# Side-chain replacements in a minibinder against Immunity protein 42

The binder covers a mostly helical surface of Immunity protein 42 from Flavobacteriales, where aromatic side chains lie among polar and charged ones. This surface combines the target's C-terminal end with a helix from earlier in the chain, and the 64-residue minibinder meets it with its second and third helices. All structures and binding effects described here are computed estimates, and none has been measured.

Target sequence: MNSNFYKILEQSKANQSIIAIYNDAGGDNFWAGYILDFNEEYFTMQHISKYGHKDGILMEPFFKINRIDVDDYCKCLNYLKEHYHELDEEKKIQLTATSEENWMTQILNELDGEADYVSRIQLNNDSRFSGFIRNVTEDDFELKCIGSEGTDEGSLYFQIDDISSIRVNDLEARRRHLLYNYRRSIDFFNE

Starting binder sequence: LKYLDRNFQDLTAEEIRQGILEAIAAYPDEKDLRKVLKAKFNQADDEKRETMNRNFAEEYFAKR

The two are predicted to dock like this:
């Protein structure tokens, strides 16, 4: 066995390292996880969900493999796999800004500068953004945007009147927060 | 210090965690902390560097 695919599968099996396998169905569909076993006919994978949980066993024909990624997504998923219990540990949040007038502004003010929670805002046009809320005024606010893989996407500024809803510290927000802190640690050592 | 004074390449993952905790406690100024830990990071291979990345994220950034 001298193909790169065989070498990658062997390494994933030996180290329980996350890889992403794209099959011949086309498109962007892939299975992420680590290899349990393989031969010339098929492979067996411990599938890992986007939240880092074991999510069943995948068995597919070897010949269906079109592409294998060993990339940033796989590295992030490996981190989540080792820290998934922190995702499941929801912190209690007490929001008291429920007065009759300017309630959205009051809730934003309670979230202003809060580093413990990632929020998701939804605009009146159904666009959604995730990040840390900062610099709230009576008319607008800043969102330090956090991408789906925990990347710092920079600051966006929104009118409060354009916001239809806010979710705070939901499971996806906690996933992004964990990855954000992981990237801060990587950046700390690379600078 | 027990672990921070050693080469992290020679340490287990748990010993590296303890060395990071020692550094966090000993160097409250983040610039000093970075200097000390980067020296350990640069001397380590990829496996030990990843151990440092994960432990520091957990022990420093997650614990604001």
């Amino acid at each position: 066995m001298n193909s790169n695919f065989y070498k990658i599968l062997e390494q994933s099996k030996a180290n329980q390292s996350i890889i992403a396998i794209y099959n011949d169905a086309g498109g962007d569909n892939f299975w992420a996880g680590y290899i349990l076993d393989f031969n010339e006919e098929y492979f067996t994978m411990q599938h890992i969900s986007k939240y880092g949980h074991k999510d069943g066993i995948l068995m597919e024909p070897f010949f269906k493999i079109n592409r294998i990624d060993v990339d940033d997504y796989c590295k992030c998923l490996n981190y989540l796999k080792e820290h998934y219990h922190e995702l499941d540990e929801e912190k209690k949040i007490q929001l008291t800004a429920t007065s009759e007038e300017n309630w959205m502004t009051q809730i934003l003010n309670e979230l202003d500068g809060e580093a413990d929670y990632v929020s998701r805002i939804q605009l009146n046009n159904d666009s959604r953004f995730s990040g840390f809320i900062r610099n709230v005024t009576e008319d607008d606010f800043e969102l330090k945007c956090i991408g789906s893989e925990g990347t710092d996407e920079g600051s966006l500024y929104f009118q409060i009147d354009d916001i239809s809803s806010i979710r705070v510290n939901d499971l996806e927000a906690r996933r992004r927060h964990l990855l954000y802190n992981y990237r801060r640690s990587i950046d700390f050592f690379n600078e | 210090l027990k672990y921070l004074d050693r080469n992290f390449q020679d340490l287990t993952a748990e010993e590296i965690r303890q060395g990071i905790l020692e550094a966090i406690a000993a160097y409250p100024d983040e610039k000093d902390l970075r200097k000390v830990l980067k020296a350990k990071f640069n001397q380590a291979d990829d496996e030990k560097r990843e151990t440092m990345n994960r432990n520091f994220a957990e022990e420093y950034f997650a614990k604001r």

Each candidate is made from, and compared with, the running best, which is initially the starting binder. Replacements are always in the binder.

## R to L at position 54 and F to W at position 61

Together, these replacements seem to diminish predicted affinity. In helix 3, R54 lies against the target's Y79 and H83, and F61 against its N181, R184, S185 and F188. The candidate has no reliable modelled placement. Leucine removes polar groups and tryptophan adds bulk, but their effects cannot be separated.

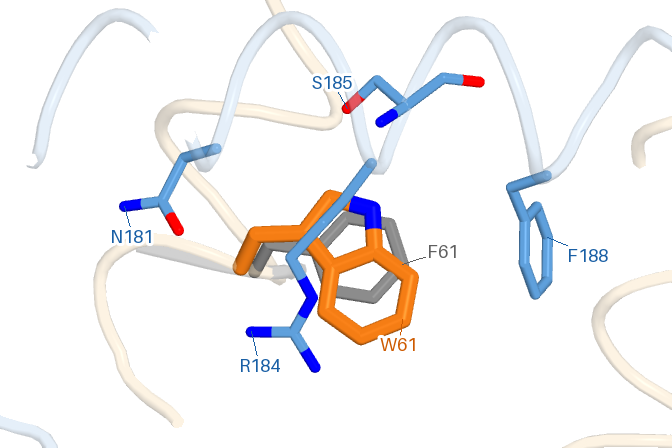
F to W at position 61 near target N181, R184, S185 and F188, with the old side chain gray, the new one orange and target residues blue. Dashes in these pictures mark polar contacts in a single prediction; only those that persist from model to model count as bonds in the text.

## L to M at position 37

Against the target, L to M at position 37 makes for a worse predicted binder. The helix 2 leucine touches the target's F189, while methionine reaches both F188 and F189. The wider contact does not explain the decline, although a more flexible side chain may cost more to hold in place.

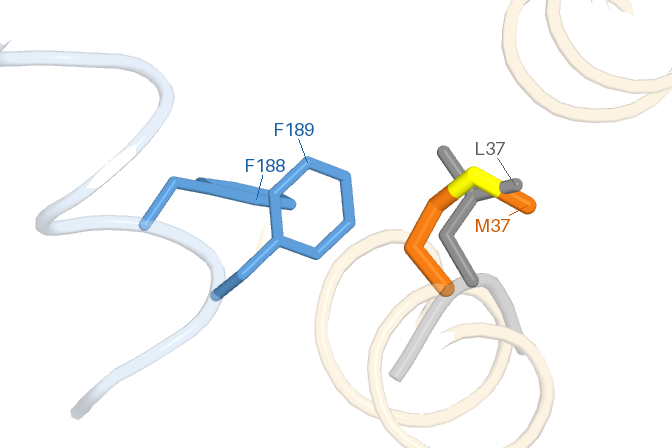
L to M at position 37, with target F188 and F189.

## F to E at position 41

Here F to E at position 41 is examined. Predicted binding is greatly diminished by it. F41, in helix 2, rests against the target's F189, and with glutamate the complex becomes uncertain. A carboxylate is probably a poor substitute for a ring on this nonpolar surface, since it must shed water with little in return.

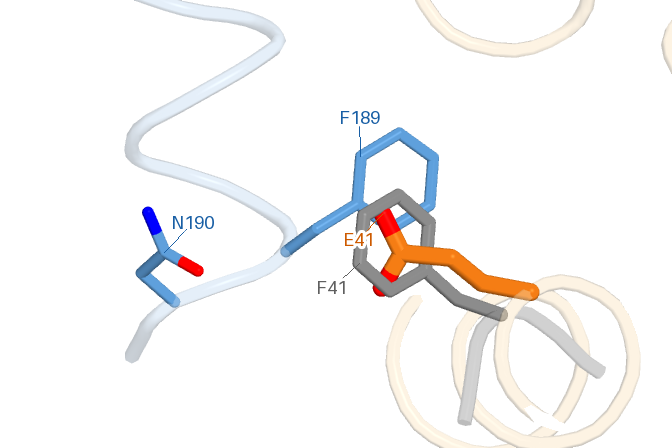
F to E at position 41, with target F189 and N190.

## A to I at position 57

Given A to I at position 57, the variant is expected to fall far short of the running best in binding the target. A57, in helix 3, makes a backbone hydrogen bond with the target's S185. The isoleucine variant cannot be placed with confidence. The helices may approach too closely here to admit a branched side chain.

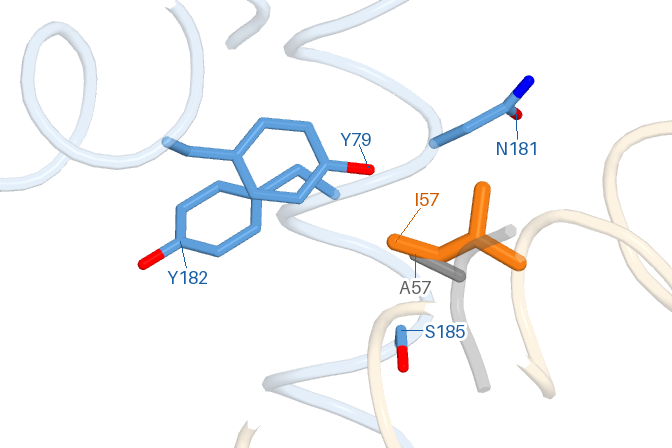
A to I at position 57, with target Y79, N181, Y182 and S185.

## E to R at position 50 and F to Y at position 56

This pair seems to diminish predicted affinity sharply. In helix 3, E50 lies against the target's Y182 and hydrogen-bonds to it, while F56 meets its F188 and F189. No dependable arrangement emerges for the candidate. Either losing the hydrogen-bond acceptor or bringing a hydroxyl into the aromatic cluster could be responsible.

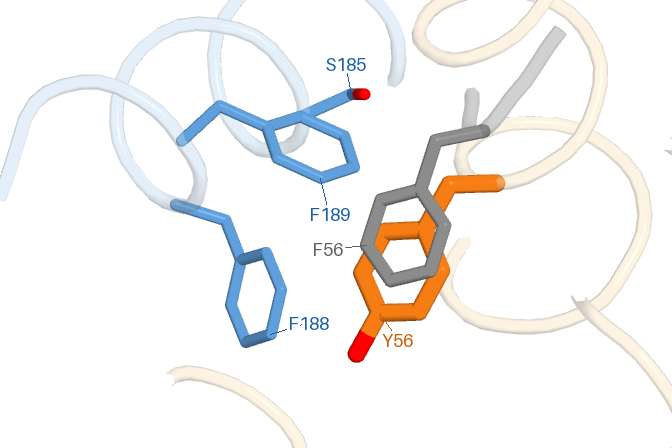
F to Y at position 56, with target S185, F188 and F189.

## A to T at position 57

Against the target, A to T at position 57 makes for a worse predicted binder. The placement is again uncertain, so the fate of the backbone bond to target S185 is unknown. Threonine branches like isoleucine but is smaller and does less harm, which is consistent with limited room.

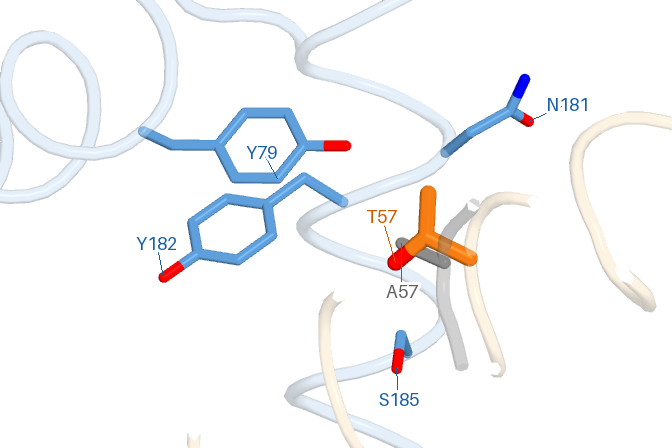
A to T at position 57, with target Y79, N181, Y182 and S185.

## L to I at position 37 and M to E at position 52

Here these two replacements are examined together. Predicted binding is greatly diminished by them. L37 and M52 reach the target's F189 from helices 2 and 3, respectively, and the candidate's position is unresolved. A charge beside that ring is a plausible cause, but the altered branching at position 37 may also contribute.

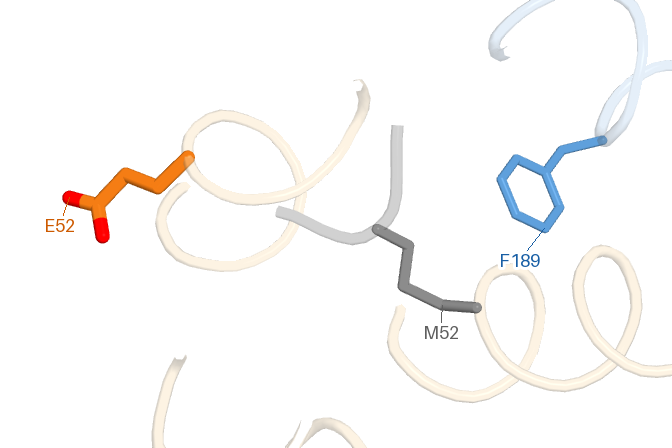
M to E at position 52, overlaid on the earlier design's pose, with target F189.

## L to H at position 33 and F to H at position 56

Given both histidines, the variant is expected to bind far more weakly than the running best. L33, in helix 2, only grazes the target's F188, whereas F56 lies against F188 and F189. The new contacts cannot be read reliably. Polar rings may suit this hydrophobic patch poorly, though neither replacement is isolated.

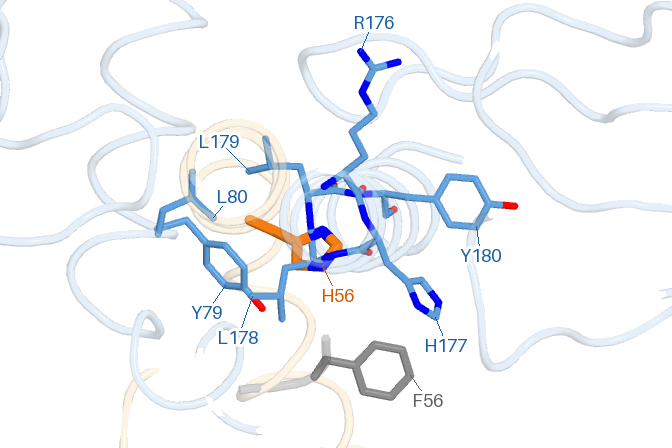
F to H at position 56, overlaid on the earlier design's pose, with target residues including Y79, L80, L178 and Y180.

## N to Y at position 53

N to Y at position 53 seems to enhance predicted affinity greatly. In helix 3, asparagine touches the target's I186 and makes a backbone hydrogen bond with its S185. Tyrosine keeps these interactions, extends to target F189 and hydrogen-bonds to N190. The gain probably comes from a ring that covers nonpolar surface while presenting a hydroxyl to a polar partner. This candidate becomes the running best.

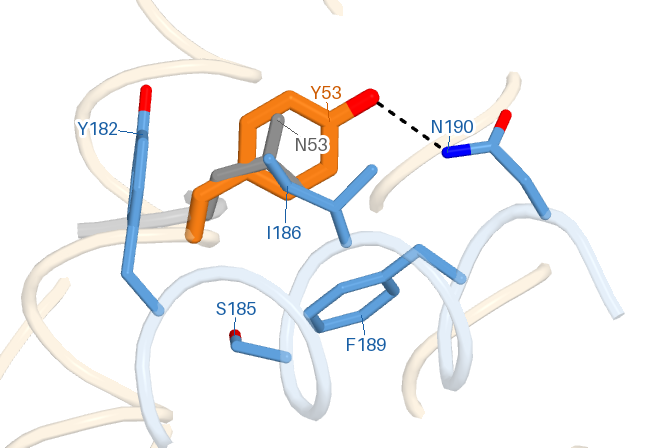
N to Y at position 53, with target Y182, S185, I186, F189 and N190.

## E to L at position 58

Against the target, E to L at position 58 makes for a better predicted binder. The helix 3 glutamate sits near the like charge of the target's E86. Leucine instead settles against target H83 and E86, presumably relieving repulsion while adding close contact. It is carried forward with Y53.

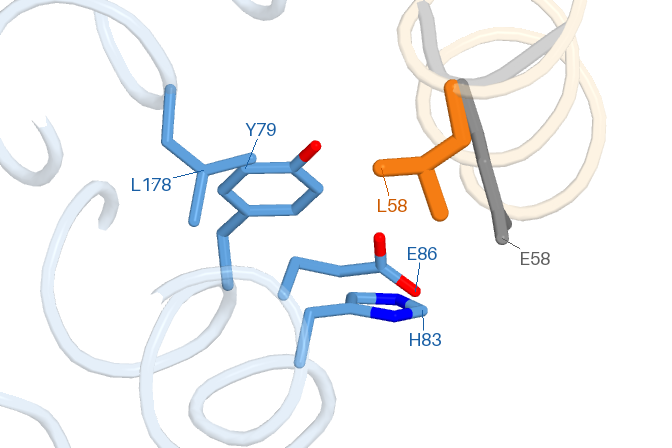
E to L at position 58, with target Y79, H83, E86 and L178.

## F to L at position 56

Here F to L at position 56 is examined. Predicted binding is diminished by it. Leucine still touches the target's F188 and F189. Elsewhere, binder L33 gains contact with F188 and binder F61 gains a backbone hydrogen bond with target R184, but A57 loses its bond to target S185. The phenyl ring may fill this space better and so preserve the alignment of helix 3.

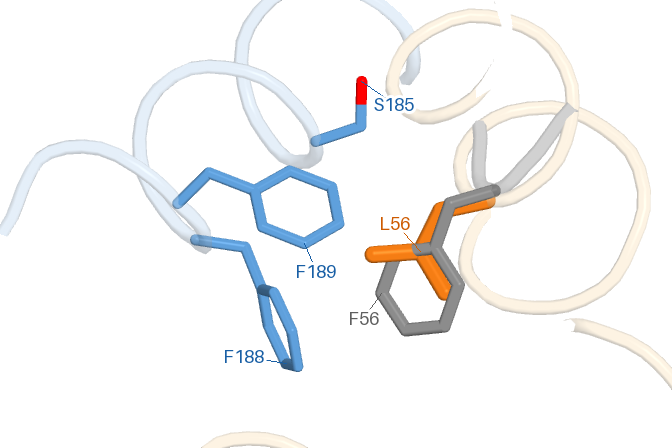
F to L at position 56, with target S185, F188 and F189.

## A to D at position 62

Given A to D at position 62, the variant is expected to roughly equal the running best in binding the target. Alanine, late in helix 3, only brushes the target's N181. Aspartate hydrogen-bonds to N181 and makes a backbone hydrogen bond with target K91. Such peripheral bonds may merely replace bonds to water. The running best keeps A62.

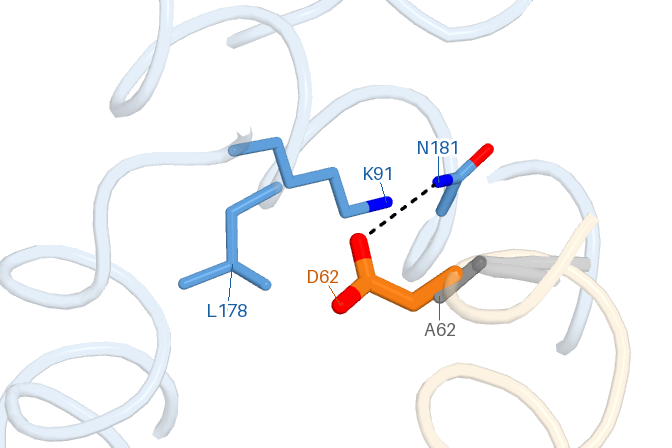
A to D at position 62, with target K91, L178 and N181.

## E to D at position 30 and F to M at position 61

These replacements seem to lower predicted affinity considerably. E30, in helix 2, and F61 both touch the target's F188, and the candidate finds no well-defined placement. Shortening the first or removing the ring from the second could uncover F188, but the individual costs are unknown.

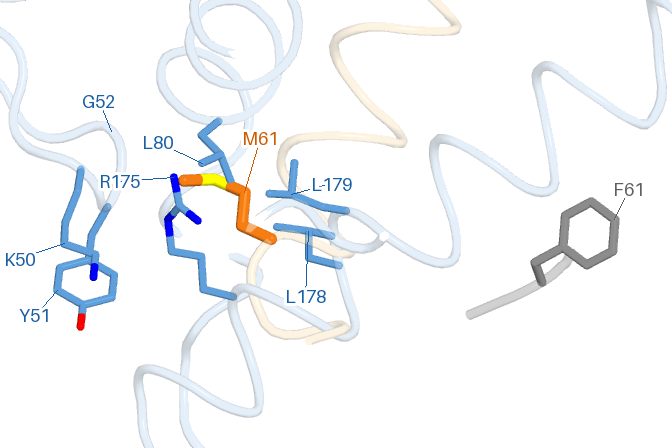
F to M at position 61, overlaid on the earlier design's pose, with target residues including Y51, L80, R175 and L178.

## F to E at position 61

Against the target, F to E at position 61 makes for a worse predicted binder. Glutamate retains contact with the target's N181, R184 and S185 and forms a salt bridge with R184, but no longer reaches F188. Binder F56 gains contact with S185, while binder R64 comes near the like-charged R184. The salt bridge apparently cannot offset the lost aromatic contact and this possible repulsion.

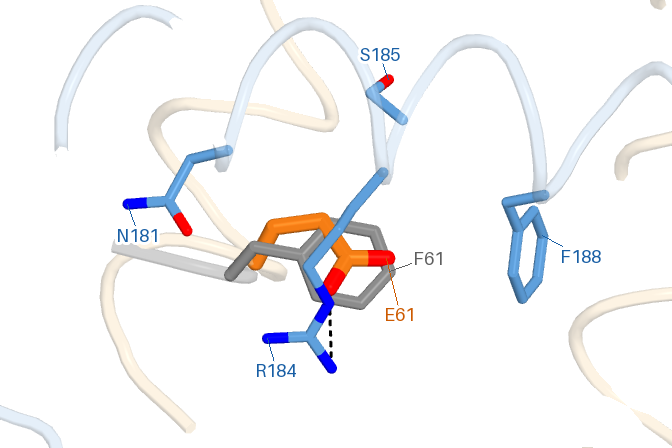
F to E at position 61, with target N181, R184, S185 and F188.

## R to Q at position 54 and N to L at position 55

Here this pair in helix 3 is examined. Predicted binding is enhanced by it. In the running best, R54 touches only the target's Y79. Glutamine contacts Y79, H83 and Y182 and hydrogen-bonds to H83, although binder R34 loses a hydrogen bond to the backbone of target F188. Neither residue at position 55 makes a lasting target contact. The amide may fit better among the rings, and leucine may stabilize the helix, so credit remains shared. Both are carried forward.

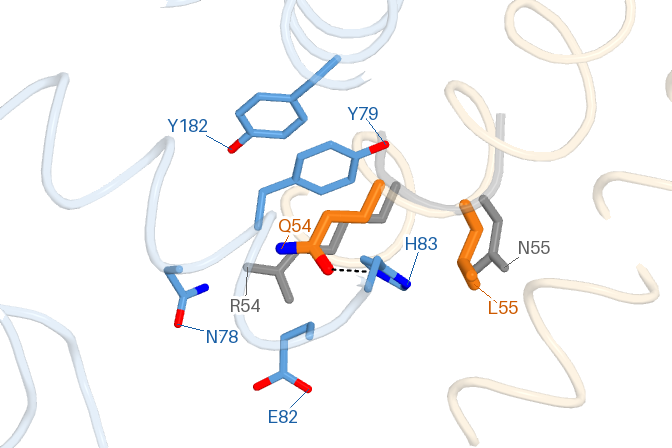
R to Q at position 54 and N to L at position 55, with target N78, Y79, E82, H83 and Y182.

## F to I at position 41 and F to S at position 61

Given these replacements, the variant is expected to fall well below the running best in binding the target. Isoleucine still touches target F189, but serine gives up the steady contacts of F61. Binder L37 loses contact with target F188, M52 with F189, and Y53 its hydrogen bond to N190. New contacts from binder L33 and R34 to F188, and from F56 to S185, apparently do not compensate. Removing both rings seems to shift the interface, and the candidate is not retained.

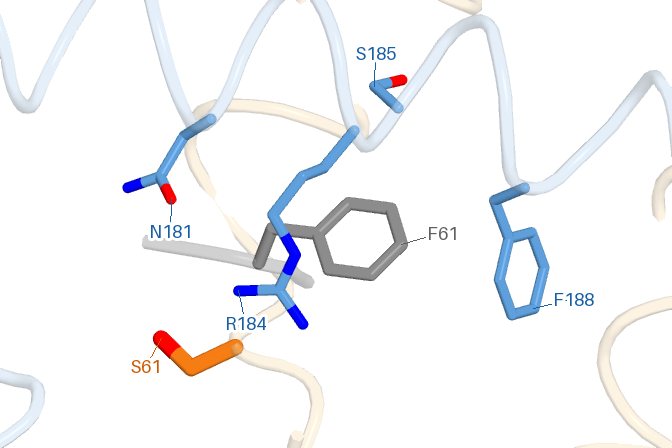
F to S at position 61, with target N181, R184, S185 and F188.

## The final design and the target's preferences

The best design overall carries Y53, Q54, L55 and L58. It is predicted to bind far better than the starting binder, with a confidently modelled interface.

Final binder sequence: LKYLDRNFQDLTAEEIRQGILEAIAAYPDEKDLRKVLKAKFNQADDEKRETMYQLFALEYFAKR

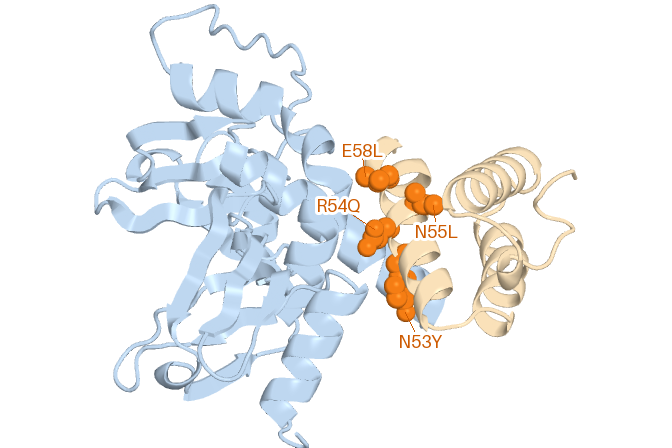
The final complex, with the target pale blue, the binder pale orange and side chains that differ from the start as orange spheres.

The predictions favor a hydrophobic enclosure around the target's F188 and F189, built from binder L37, F41, M52, F56 and F61 and bordered by E30, R34 and K38. Phenylalanine is preferred at 41, 56 and 61, and leucine at 37. Position 53 favors tyrosine, whose ring and hydroxyl serve target F189 and N190, and position 57 favors a small alanine beside target S185.

Toward the target's Y79, H83, E86 and Y182, the favored design has nonpolar leucine at 58, a neutral amide at 54 together with L55, and glutamate at 50. The predictions argue against charge in place of the aromatic contacts, branching at 57 and an acid facing target E86. They also suggest that added hydrogen bonds or salt bridges at the edge offer little, particularly when they cost a well-fitted ring.